# A minibinder for archaeal thiamine diphosphokinase

Our target is an archaeal thiamine diphosphokinase: MARVLIVANGDWPEQFNFKRSFDDYSQIIALDGAANRLIEQGHLPDVIIGDFDSIEPSVLKDCKERGSQIVVDANQEQSDVSKGLIWAHEHHPTSQIYLIGIEIGRYDHHLAGYSALFECQSSAILLLDGWEALRIDSTPREVQVREGGLFSLIPFGTVTGVKLQGCKYPLDNETLSSGTRGVSNKAVGSVITASAQSGDLLLLIER

Our starting minibinder is: SLSEEEAKKFVEEMYKILLKNPLTFEETFEYLKEKFGVTTPEEEEEALNLARRAMRKYYRYLNQ

Predicted structure:
């Protein structure tokens, strides 16, 4: 399965300080000014998406001359992350989408990064320092985990028909509402299985 | 649609050309597109992705 990496204009997980970490991806998509840092670190993006208010003109020109695809999207009603997720899903529907570069230090932007996972049909995985985040829907998802590793389910609103197996606190067809129920669960083996019949459910996994 | 072997050869050949000559991305891509018999829009999009992969490899070499 091909892997697509979306790079937003925020903080990178530490593993992406190593150039080899980018070698696993068949596509690198830069969101606007994220291209500046990618170029500074010696990485040429395949695609640059945005209204280009934060990308340096010289970076944009150099990328275009080197064959990068330039996608203009000036929609003011969507975040850059949502634009990237939607575009990647439409153009790479069979690829696993990964996301890095949501901002950590500004908490509203950080939370918006999680919310954007629910604005696209794709099963995108947000990569953080030592953690991953992904949405859970009605299709049962087997997730590789570290034995004894922490994970949390975070409902955005009301989530019905939650099933969770392979952990200290399993759930069998339960309803979760906004709050802290589902936080700080632990894997009992190397795999957990999760699904939800309806609603927006976030899974956060310690790696 | 390019076979897995043809795709690998496309990337390798583009990378070799970039190392030897100061041709543009577009010039190199058009040459290889013809050489590999790329004719449909679907094949062209696949070939573009392969060409960008070669260019990423070349760019990393320039910035090692």
């Amino acid at each position: 399965m091909a892997r697509v990496l979306i790079v937003a204009n925020g903080d990178w997980p530490e593993q992406f300080n190593f150039k080899r970490s980018f070698d696993d991806y068949s596509q690198i998509i830069a969101l606007d000014g994220a291209a500046n840092r990618l170029i500074e670190q010696g990485h040429l993006p395949d695609v640059i998406i945005g209204d280009f208010d934060s990308i340096e003109p010289s970076v944009l020109k150099d990328c275009k001359e080197r064959g990068s695809q330039i996608v203009v999207d000036a929609n003011q009603e969507q975040s850059d992350v949502s634009k990237g997720l939607i575009w990647a899903h439409e153009h790479h529907p069979t690829s696993q989408i990964y996301l890095i570069g949501i901002e950590i230090g500004r908490y509203d932007h950080h939370l918006a990064g999680y919310s954007a996972l629910f604005e696209c049909q794709s099963s995108a995985i947000l990569l953080l320092d030592g953690w991953e985040a992904l949405r859970i829907d009605s299709t049962p998802r087997e997730v590789q985990v570290r034995e004894g590793g922490l994970f949390s389910l975070i409902p955005f609103g009301t989530v019905t028909g939650v099933k969770l197996q392979g952990c200290k606190y399993p759930l069998d067809n339960e309803t979760l509402s906004s709050g802290t129920r589902g936080v700080s669960n632990k894997a009992v083996g190397s795999v957990i299985t999760a699904s939800a019949q309806s609603g927006d459910l976030l899974l956060l996994i310690e790696r | 649609s390019l076979s897995e072997e043809e795709a690998k050869k496309f990337v390798e050949e583009m990378y070799k050309i970039l190392l030897k000559n100061p041709l543009t991305f577009e010039e190199t891509f058009e040459y290889l597109k013809e050489k590999f018999g790329v004719t449909t829009p679907e094949e062209e999009e696949e070939a573009l992705n392969l060409a960008r992969r070669a260019m990423r490899k070349y760019y990393r070499y320039l910035n090692q």

Every structure and outcome here comes from computation, with nothing measured in an assay.

## The arginines of helix 3

We begin with three binder mutations, p.Arg52Val, p.Arg53Asn and p.Arg60Asp, and the mutant comes out far behind its parent, the starting design, in the prediction. In the parent, Arg52 hydrogen-bonds to the backbone of target Gly67, Arg53 grazes the surface, and Arg60 forms a salt bridge with target Asp23. The mutant cannot be placed reliably. Removing three positive charges near target Asp23 and Asp46 may be responsible.

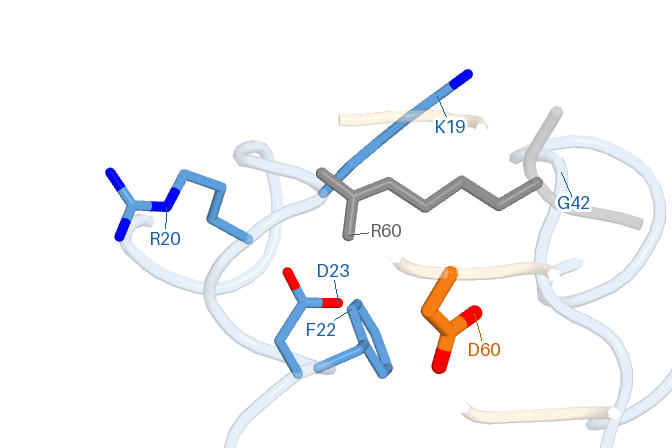
Here p.Arg60Asp is overlaid on the parent's pose near target Lys19 and Asp23, with the old side chain gray, the new orange and the target blue. Throughout, dashed lines are the polar contacts of just the one model drawn; the text follows the consensus of the predictions, so the two can differ.

Next, p.Arg60Ala with p.Leu62Gln is predicted to be advantageous. Ala60 gives up the salt bridge and the packing against target Lys19, and only brushes target Gly42. Position 62 stays at the fringe of target Arg66, while binder Arg56 gains a hydrogen bond to the backbone of target Ser26. So that salt bridge appears dispensable, and this mutant becomes the parent.

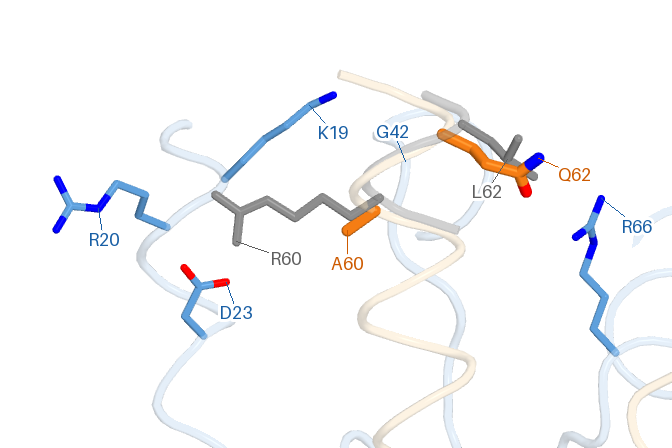
The pair p.Arg60Ala and p.Leu62Gln appears with target Lys19, Asp23, Gly42 and Arg66.

## Around the rim

Now take p.Ile17Thr, p.Phe29Leu and p.Lys57Arg, one in each helix. Together they come out ahead in the prediction. None of these positions makes a steady target contact before or after, so the effect may be indirect. Binder Glu4 gains packing against target Ala2, and binder Arg56 against target Leu44, while binder Arg52 and Met55 lose some packing. We carry all three mutations forward.

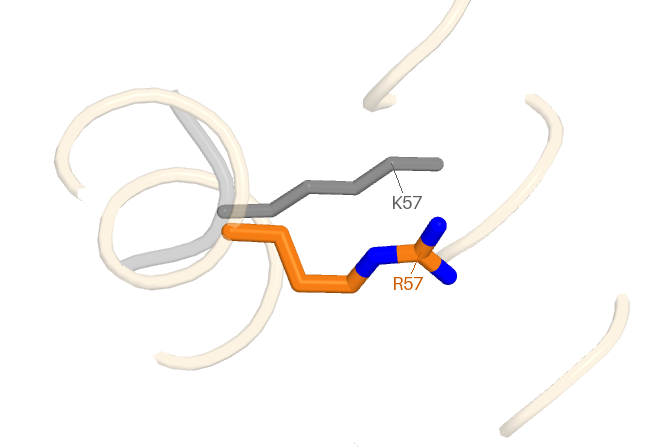
We see p.Lys57Arg, with no target residue close enough to draw.

On its own, p.Asn49Glu in helix 3 is predicted to be tolerated, with no clear change. Asn49 only skims target Gln27, and the glutamate skims target Gln27 and His92. Such light contact may explain why the added charge matters little. We keep the parent.

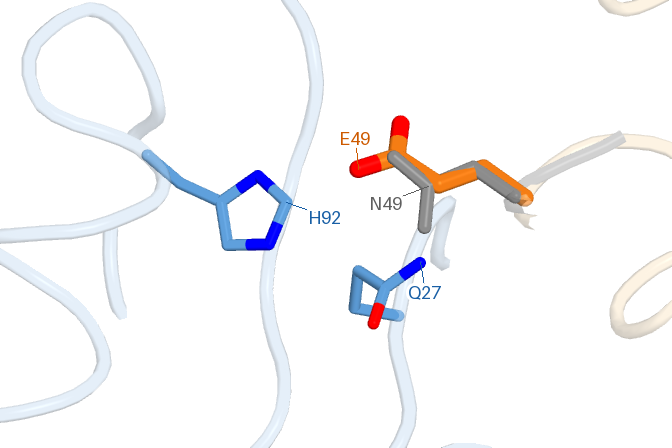
Target Gln27 and His92 are drawn beside p.Asn49Glu.

## Along the face of helix 3

What about p.Arg52Leu alone? It is predicted to destabilize the complex severely. The parent's Arg52 lies against target Gly67 and Gln69 and hydrogen-bonds to that glycine's backbone. With leucine, no dependable binding arrangement emerges. Leucine is shorter, uncharged and unable to donate a side-chain hydrogen bond, so we can infer that this site needs arginine's reach or its polar tip.

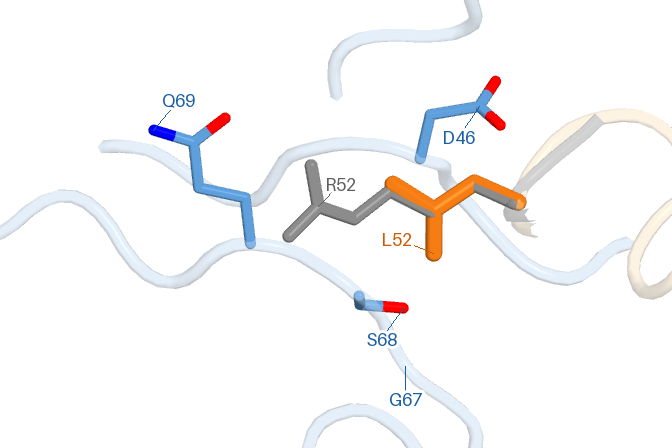
Overlaid on the parent's pose, p.Arg52Leu sits near target Asp46, Gly67 and Gln69.

Combining p.Lys16Arg, p.Ala60Arg and p.Asn63His is predicted to be very damaging. Position 16, in helix 1, has no steady contact either way. Arg60 recovers its salt bridge to target Asp23, but His63 lacks Asn63's backbone hydrogen bond to target Lys19 and its packing against target Gly42. Perhaps the larger side chains fit this end poorly; the restored salt bridge does not rescue the combination.

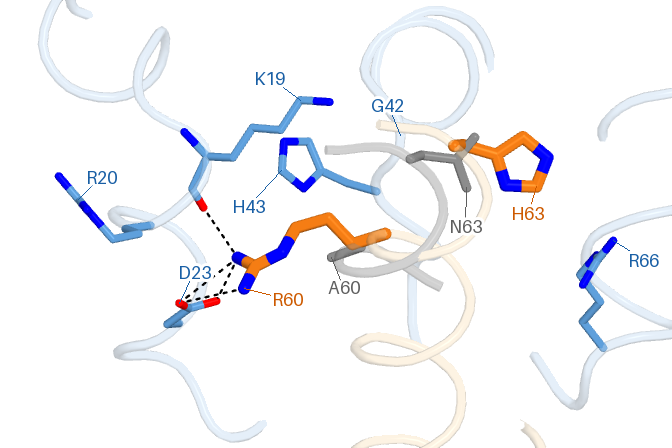
Target Lys19, Asp23 and Gly42 accompany p.Ala60Arg and p.Asn63His.

With p.Asn49Glu, p.Met55Phe and p.Tyr59Glu, the mutant falls far behind in the prediction. The parent's Tyr59 rests against target Ile39, Gly42, His43, Leu44 and Arg66, whereas its Met55 makes only glancing contact. The mutant's placement is uncertain. Since Glu49 alone is tolerated, suspicion falls on trading a broad aromatic ring for a carboxylate, though the bulkier Phe55 may contribute.

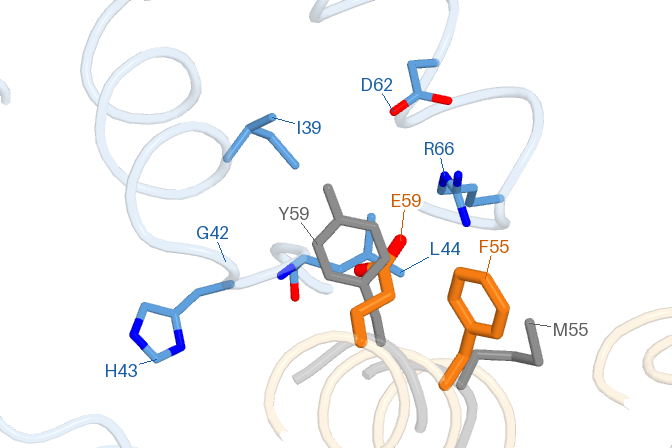
On the parent's pose, p.Tyr59Glu and p.Met55Phe appear with target Ile39, Leu44 and Arg66.

The pair p.Glu4Arg and p.Arg52His is predicted to be strongly destabilizing. In the parent, Glu4 of helix 1 touches target Ala2, and Arg52 bonds to target Gly67. The mutant has no trustworthy position on the target. Histidine may be too short to make that bond, but we cannot separate this from the charge reversal at position 4.

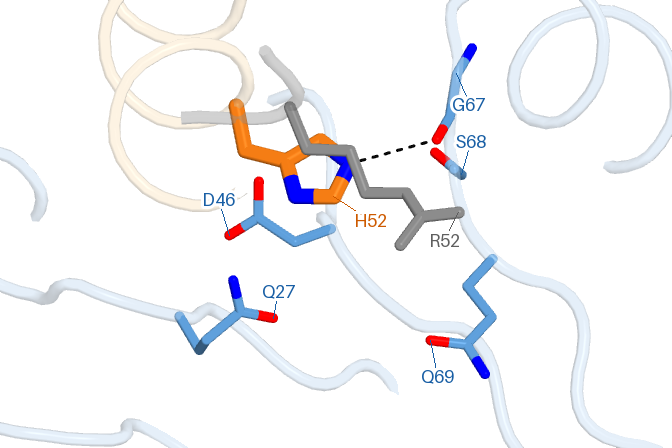
This view shows p.Arg52His with target Asp46, Gly67 and Gln69.

Now p.Arg52His comes with p.Ala60Gln and p.Gln64Asp, and the prediction puts the mutant far behind. His52 lies against target Asp46, without the bond to target Gly67. Gln60 adds hydrogen bonds to target Lys19 and His43, and the binder's terminal Asp64 forms a salt bridge with that lysine. Meanwhile, binder Glu4, Phe25 and Asn63 lose contacts. The new polar links apparently cannot repay the losses.

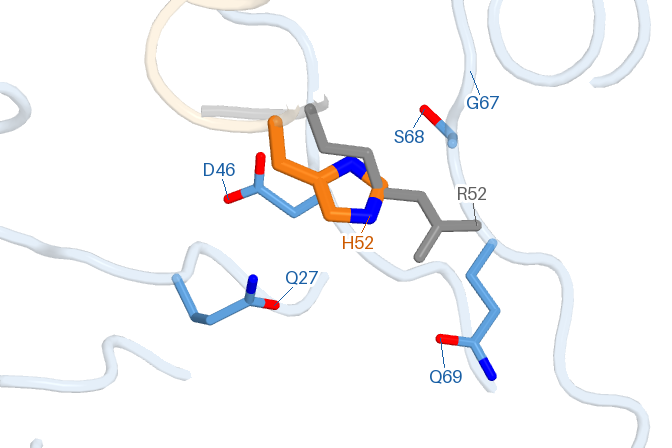
In this mutant, p.Arg52His is drawn with target Gln27, Asp46 and Gly67.

Together, p.Arg53Leu, p.Arg56Ile and p.Ala60Tyr are predicted to be highly damaging. The parent's Arg53 leans on target Ser26. Its Arg56 hydrogen-bonds to the backbone of target Tyr25 and Ser26, lies against target Ile28 and Leu44, and forms a salt bridge with target Asp46. The mutant finds no convincing fit. Isoleucine cannot supply those polar interactions, a plausible cause, although tyrosine also adds considerable bulk at position 60.

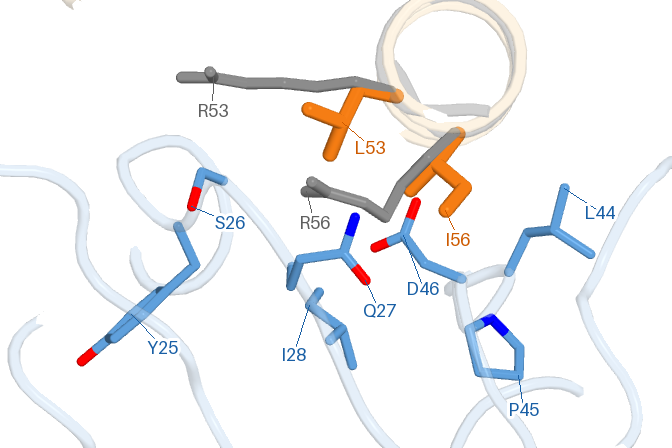
Laid onto the parent's pose, p.Arg56Ile and p.Arg53Leu appear with target Tyr25, Ser26 and Asp46.

## Helix 2 and the middle of helix 3

In helix 2, p.Phe25Trp comes out behind in the prediction. Tryptophan keeps phenylalanine's packing against target Arg66 and Gly67 and adds a hydrogen bond to the backbone of target Glu65. Elsewhere, binder Met55 gains contact with target Arg66, but binder Glu4 and Arg56 lose their packing against target Ala2 and Leu44, respectively. The larger ring may nudge the binder out of position.

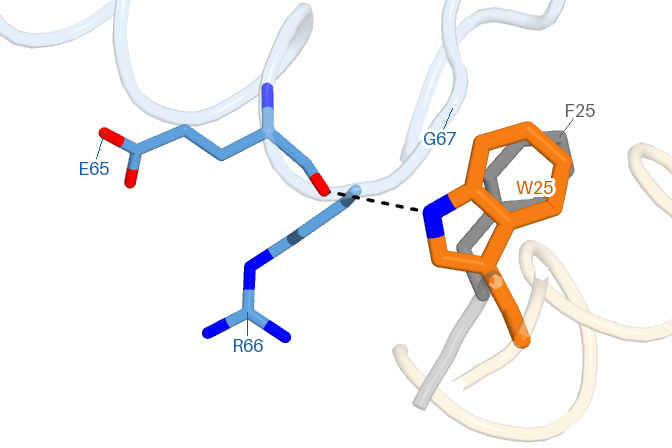
Target Glu65, Arg66 and Gly67 are shown around p.Phe25Trp.

Pairing p.Arg53Asn with p.Met55Leu is predicted to destabilize the complex greatly. In the parent, Arg53 touches target Ser26, and Met55 only grazes target Leu44 and Arg66. Yet the mutant cannot be positioned with confidence. These modest contacts do not explain so large an effect.

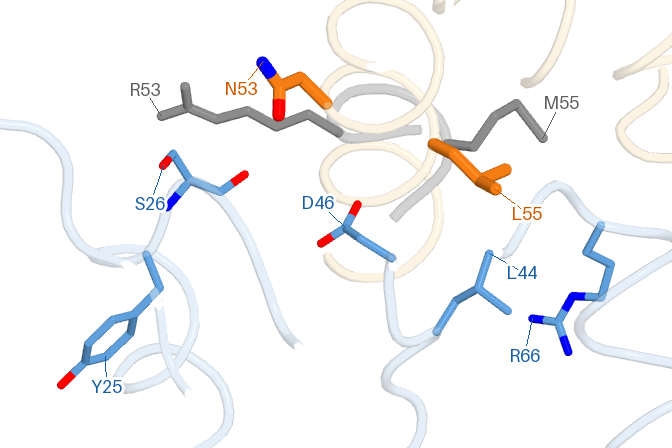
We see p.Met55Leu and p.Arg53Asn with target Ser26, Leu44 and Arg66.

For p.Arg52Ala with p.Arg53Ser, the predicted damage is large. The parent's arginines reach target Gly67, Gln69 and Ser26, and the mutant has no reliable placement. Small, neutral side chains probably cannot span those gaps, consistent with the other replacements of binder Arg52.

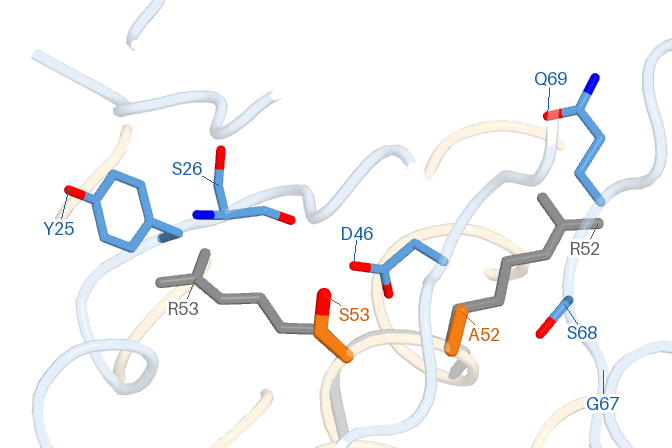
An overlay on the parent's pose shows p.Arg52Ala and p.Arg53Ser near target Ser26, Asp46 and Gly67.

Next come p.Phe25Leu and p.Arg56Lys, which land far behind in the prediction. No clear binding arrangement survives. Leucine removes the ring that lies against target Arg66 and Gly67. Lysine keeps the charge but lacks arginine's branched tip, which may be needed to engage target Asp46 and the nearby backbone together. Either mutation could be responsible.

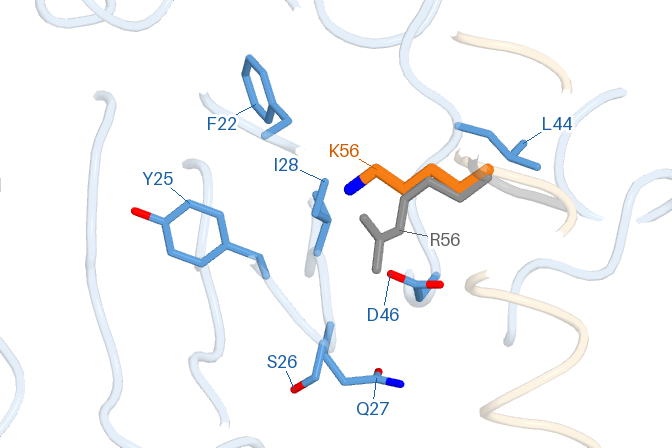
Placed on the parent's pose, p.Arg56Lys appears with target Tyr25, Ser26 and Asp46.

## The loop before helix 2

The loop mutation p.Leu23Met is predicted to stabilize the complex. Neither side chain contacts the target steadily, but binder Glu4 gains packing against target Met1, and binder Arg52 against target Asp46. The flexible methionine may let the helices settle differently, though the contacts give no direct explanation. This mutant is our new parent.

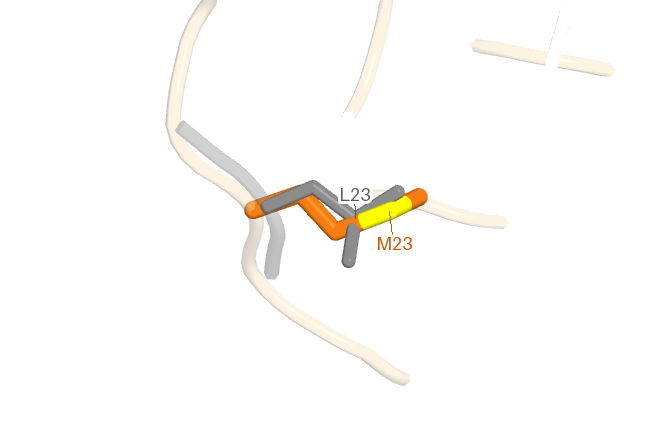
Here is p.Leu23Met, with no target residue within drawing distance.

## Helices 1 and 3

The combination of p.Glu4Ile, p.Tyr59Gln and p.Ala60Gly is predicted to be severely damaging. The parent's Glu4 touches target Met1 and Ala2, and its Tyr59 covers the patch around target Leu44. Where the mutant sits is uncertain. Glutamine lacks the ring's broad surface, and glycine may loosen helix 3, but neither effect is isolated here.

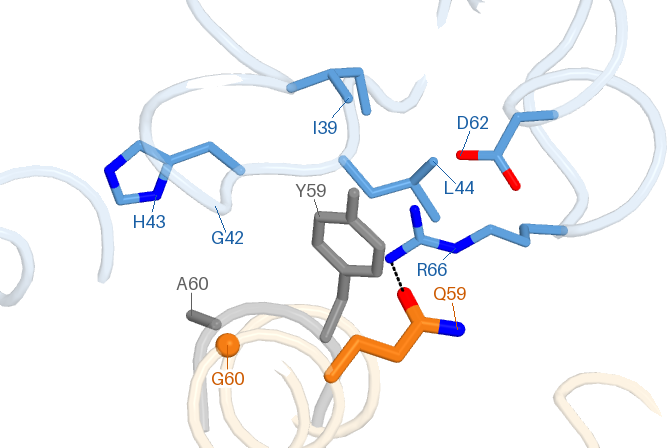
Target Ile39, Gly42, His43 and Leu44 appear with p.Tyr59Gln and p.Ala60Gly.

With p.Glu12Asn and p.Tyr58Leu, the mutant comes out about level in the prediction. Neither position holds a steady target contact, before or after, which may be why this tyrosine can be replaced despite being next to binder Tyr59. The parent stays.

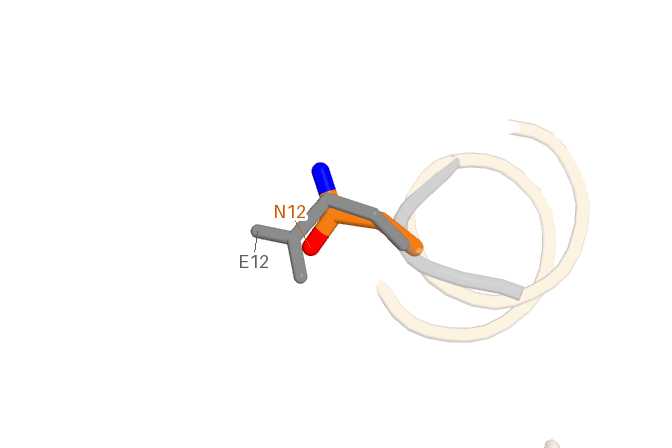
The view of p.Glu12Asn has no target residue near enough to include.

Bringing together p.Arg52Asp, p.Arg56Lys and p.Asn63Gly is predicted to destabilize the complex sharply. Both arginines of the parent lie against target Asp46, and its Asn63 contacts target Lys19 and Gly42. The mutant yields no credible placement. Binder Asp52 could repel target Asp46, while the other mutations may weaken hydrogen bonding and fray the helix end.

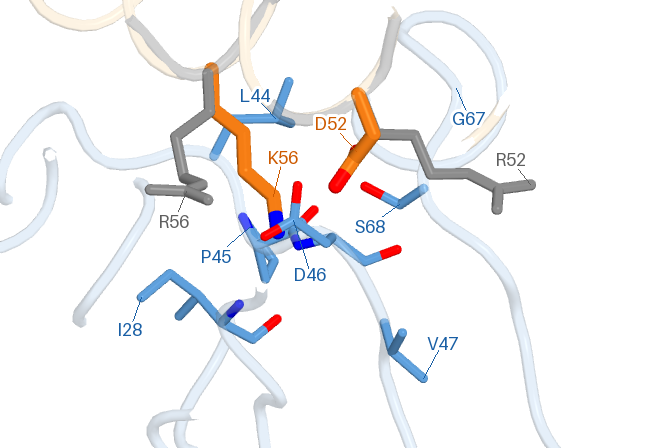
Superposed on the parent's pose, p.Arg56Lys and p.Arg52Asp appear with target Leu44, Asp46 and Gly67.

## The whole interface

The best design comes out far ahead of the start in the prediction. It carries p.Ile17Thr, p.Leu23Met, p.Phe29Leu, p.Lys57Arg, p.Arg60Ala and p.Leu62Gln.

Its sequence is: SLSEEEAKKFVEEMYKTLLKNPMTFEETLEYLKEKFGVTTPEEEEEALNLARRAMRRYYAYQNQ

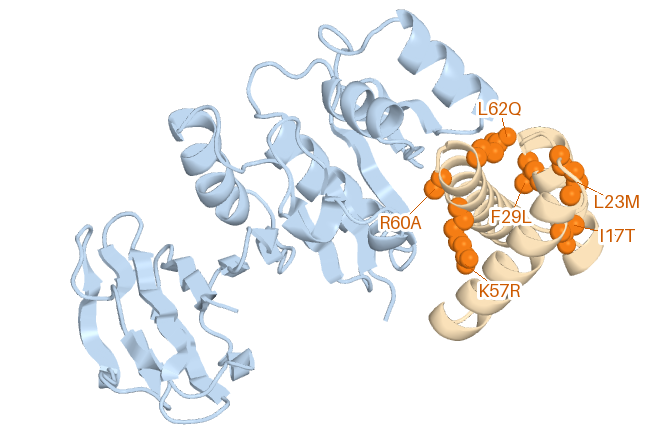
The final complex shows the target in pale blue, the binder in pale orange and the side chains that differ from the start as orange spheres.

So what does this target want? The predictions favor an interface carried by three residues of binder helix 3. An arginine at 52 reaches target Asp46, Gln69 and the Gly67 backbone. An arginine at 56 pairs with target Asp46 and bonds to the backbone of target Phe22 and Tyr25. A tyrosine at 59 covers the patch around target Ile39 and Leu44. The case for Arg52 is firmest, because the other two change only in combinations.

Around them, the predictions favor keeping binder Phe25 against target Arg66 and Gly67 and, less certainly, binder Glu4, Arg53, Met55 and Asn63. A small alanine suits position 60, and changes away from the contact face may help indirectly.

They disfavor shortening the central arginines, replacing the ring at 59 with a smaller polar side chain, and enlarging the ring at 25. Above all, they favor preserving this central fit over adding hydrogen bonds or salt bridges at its edges.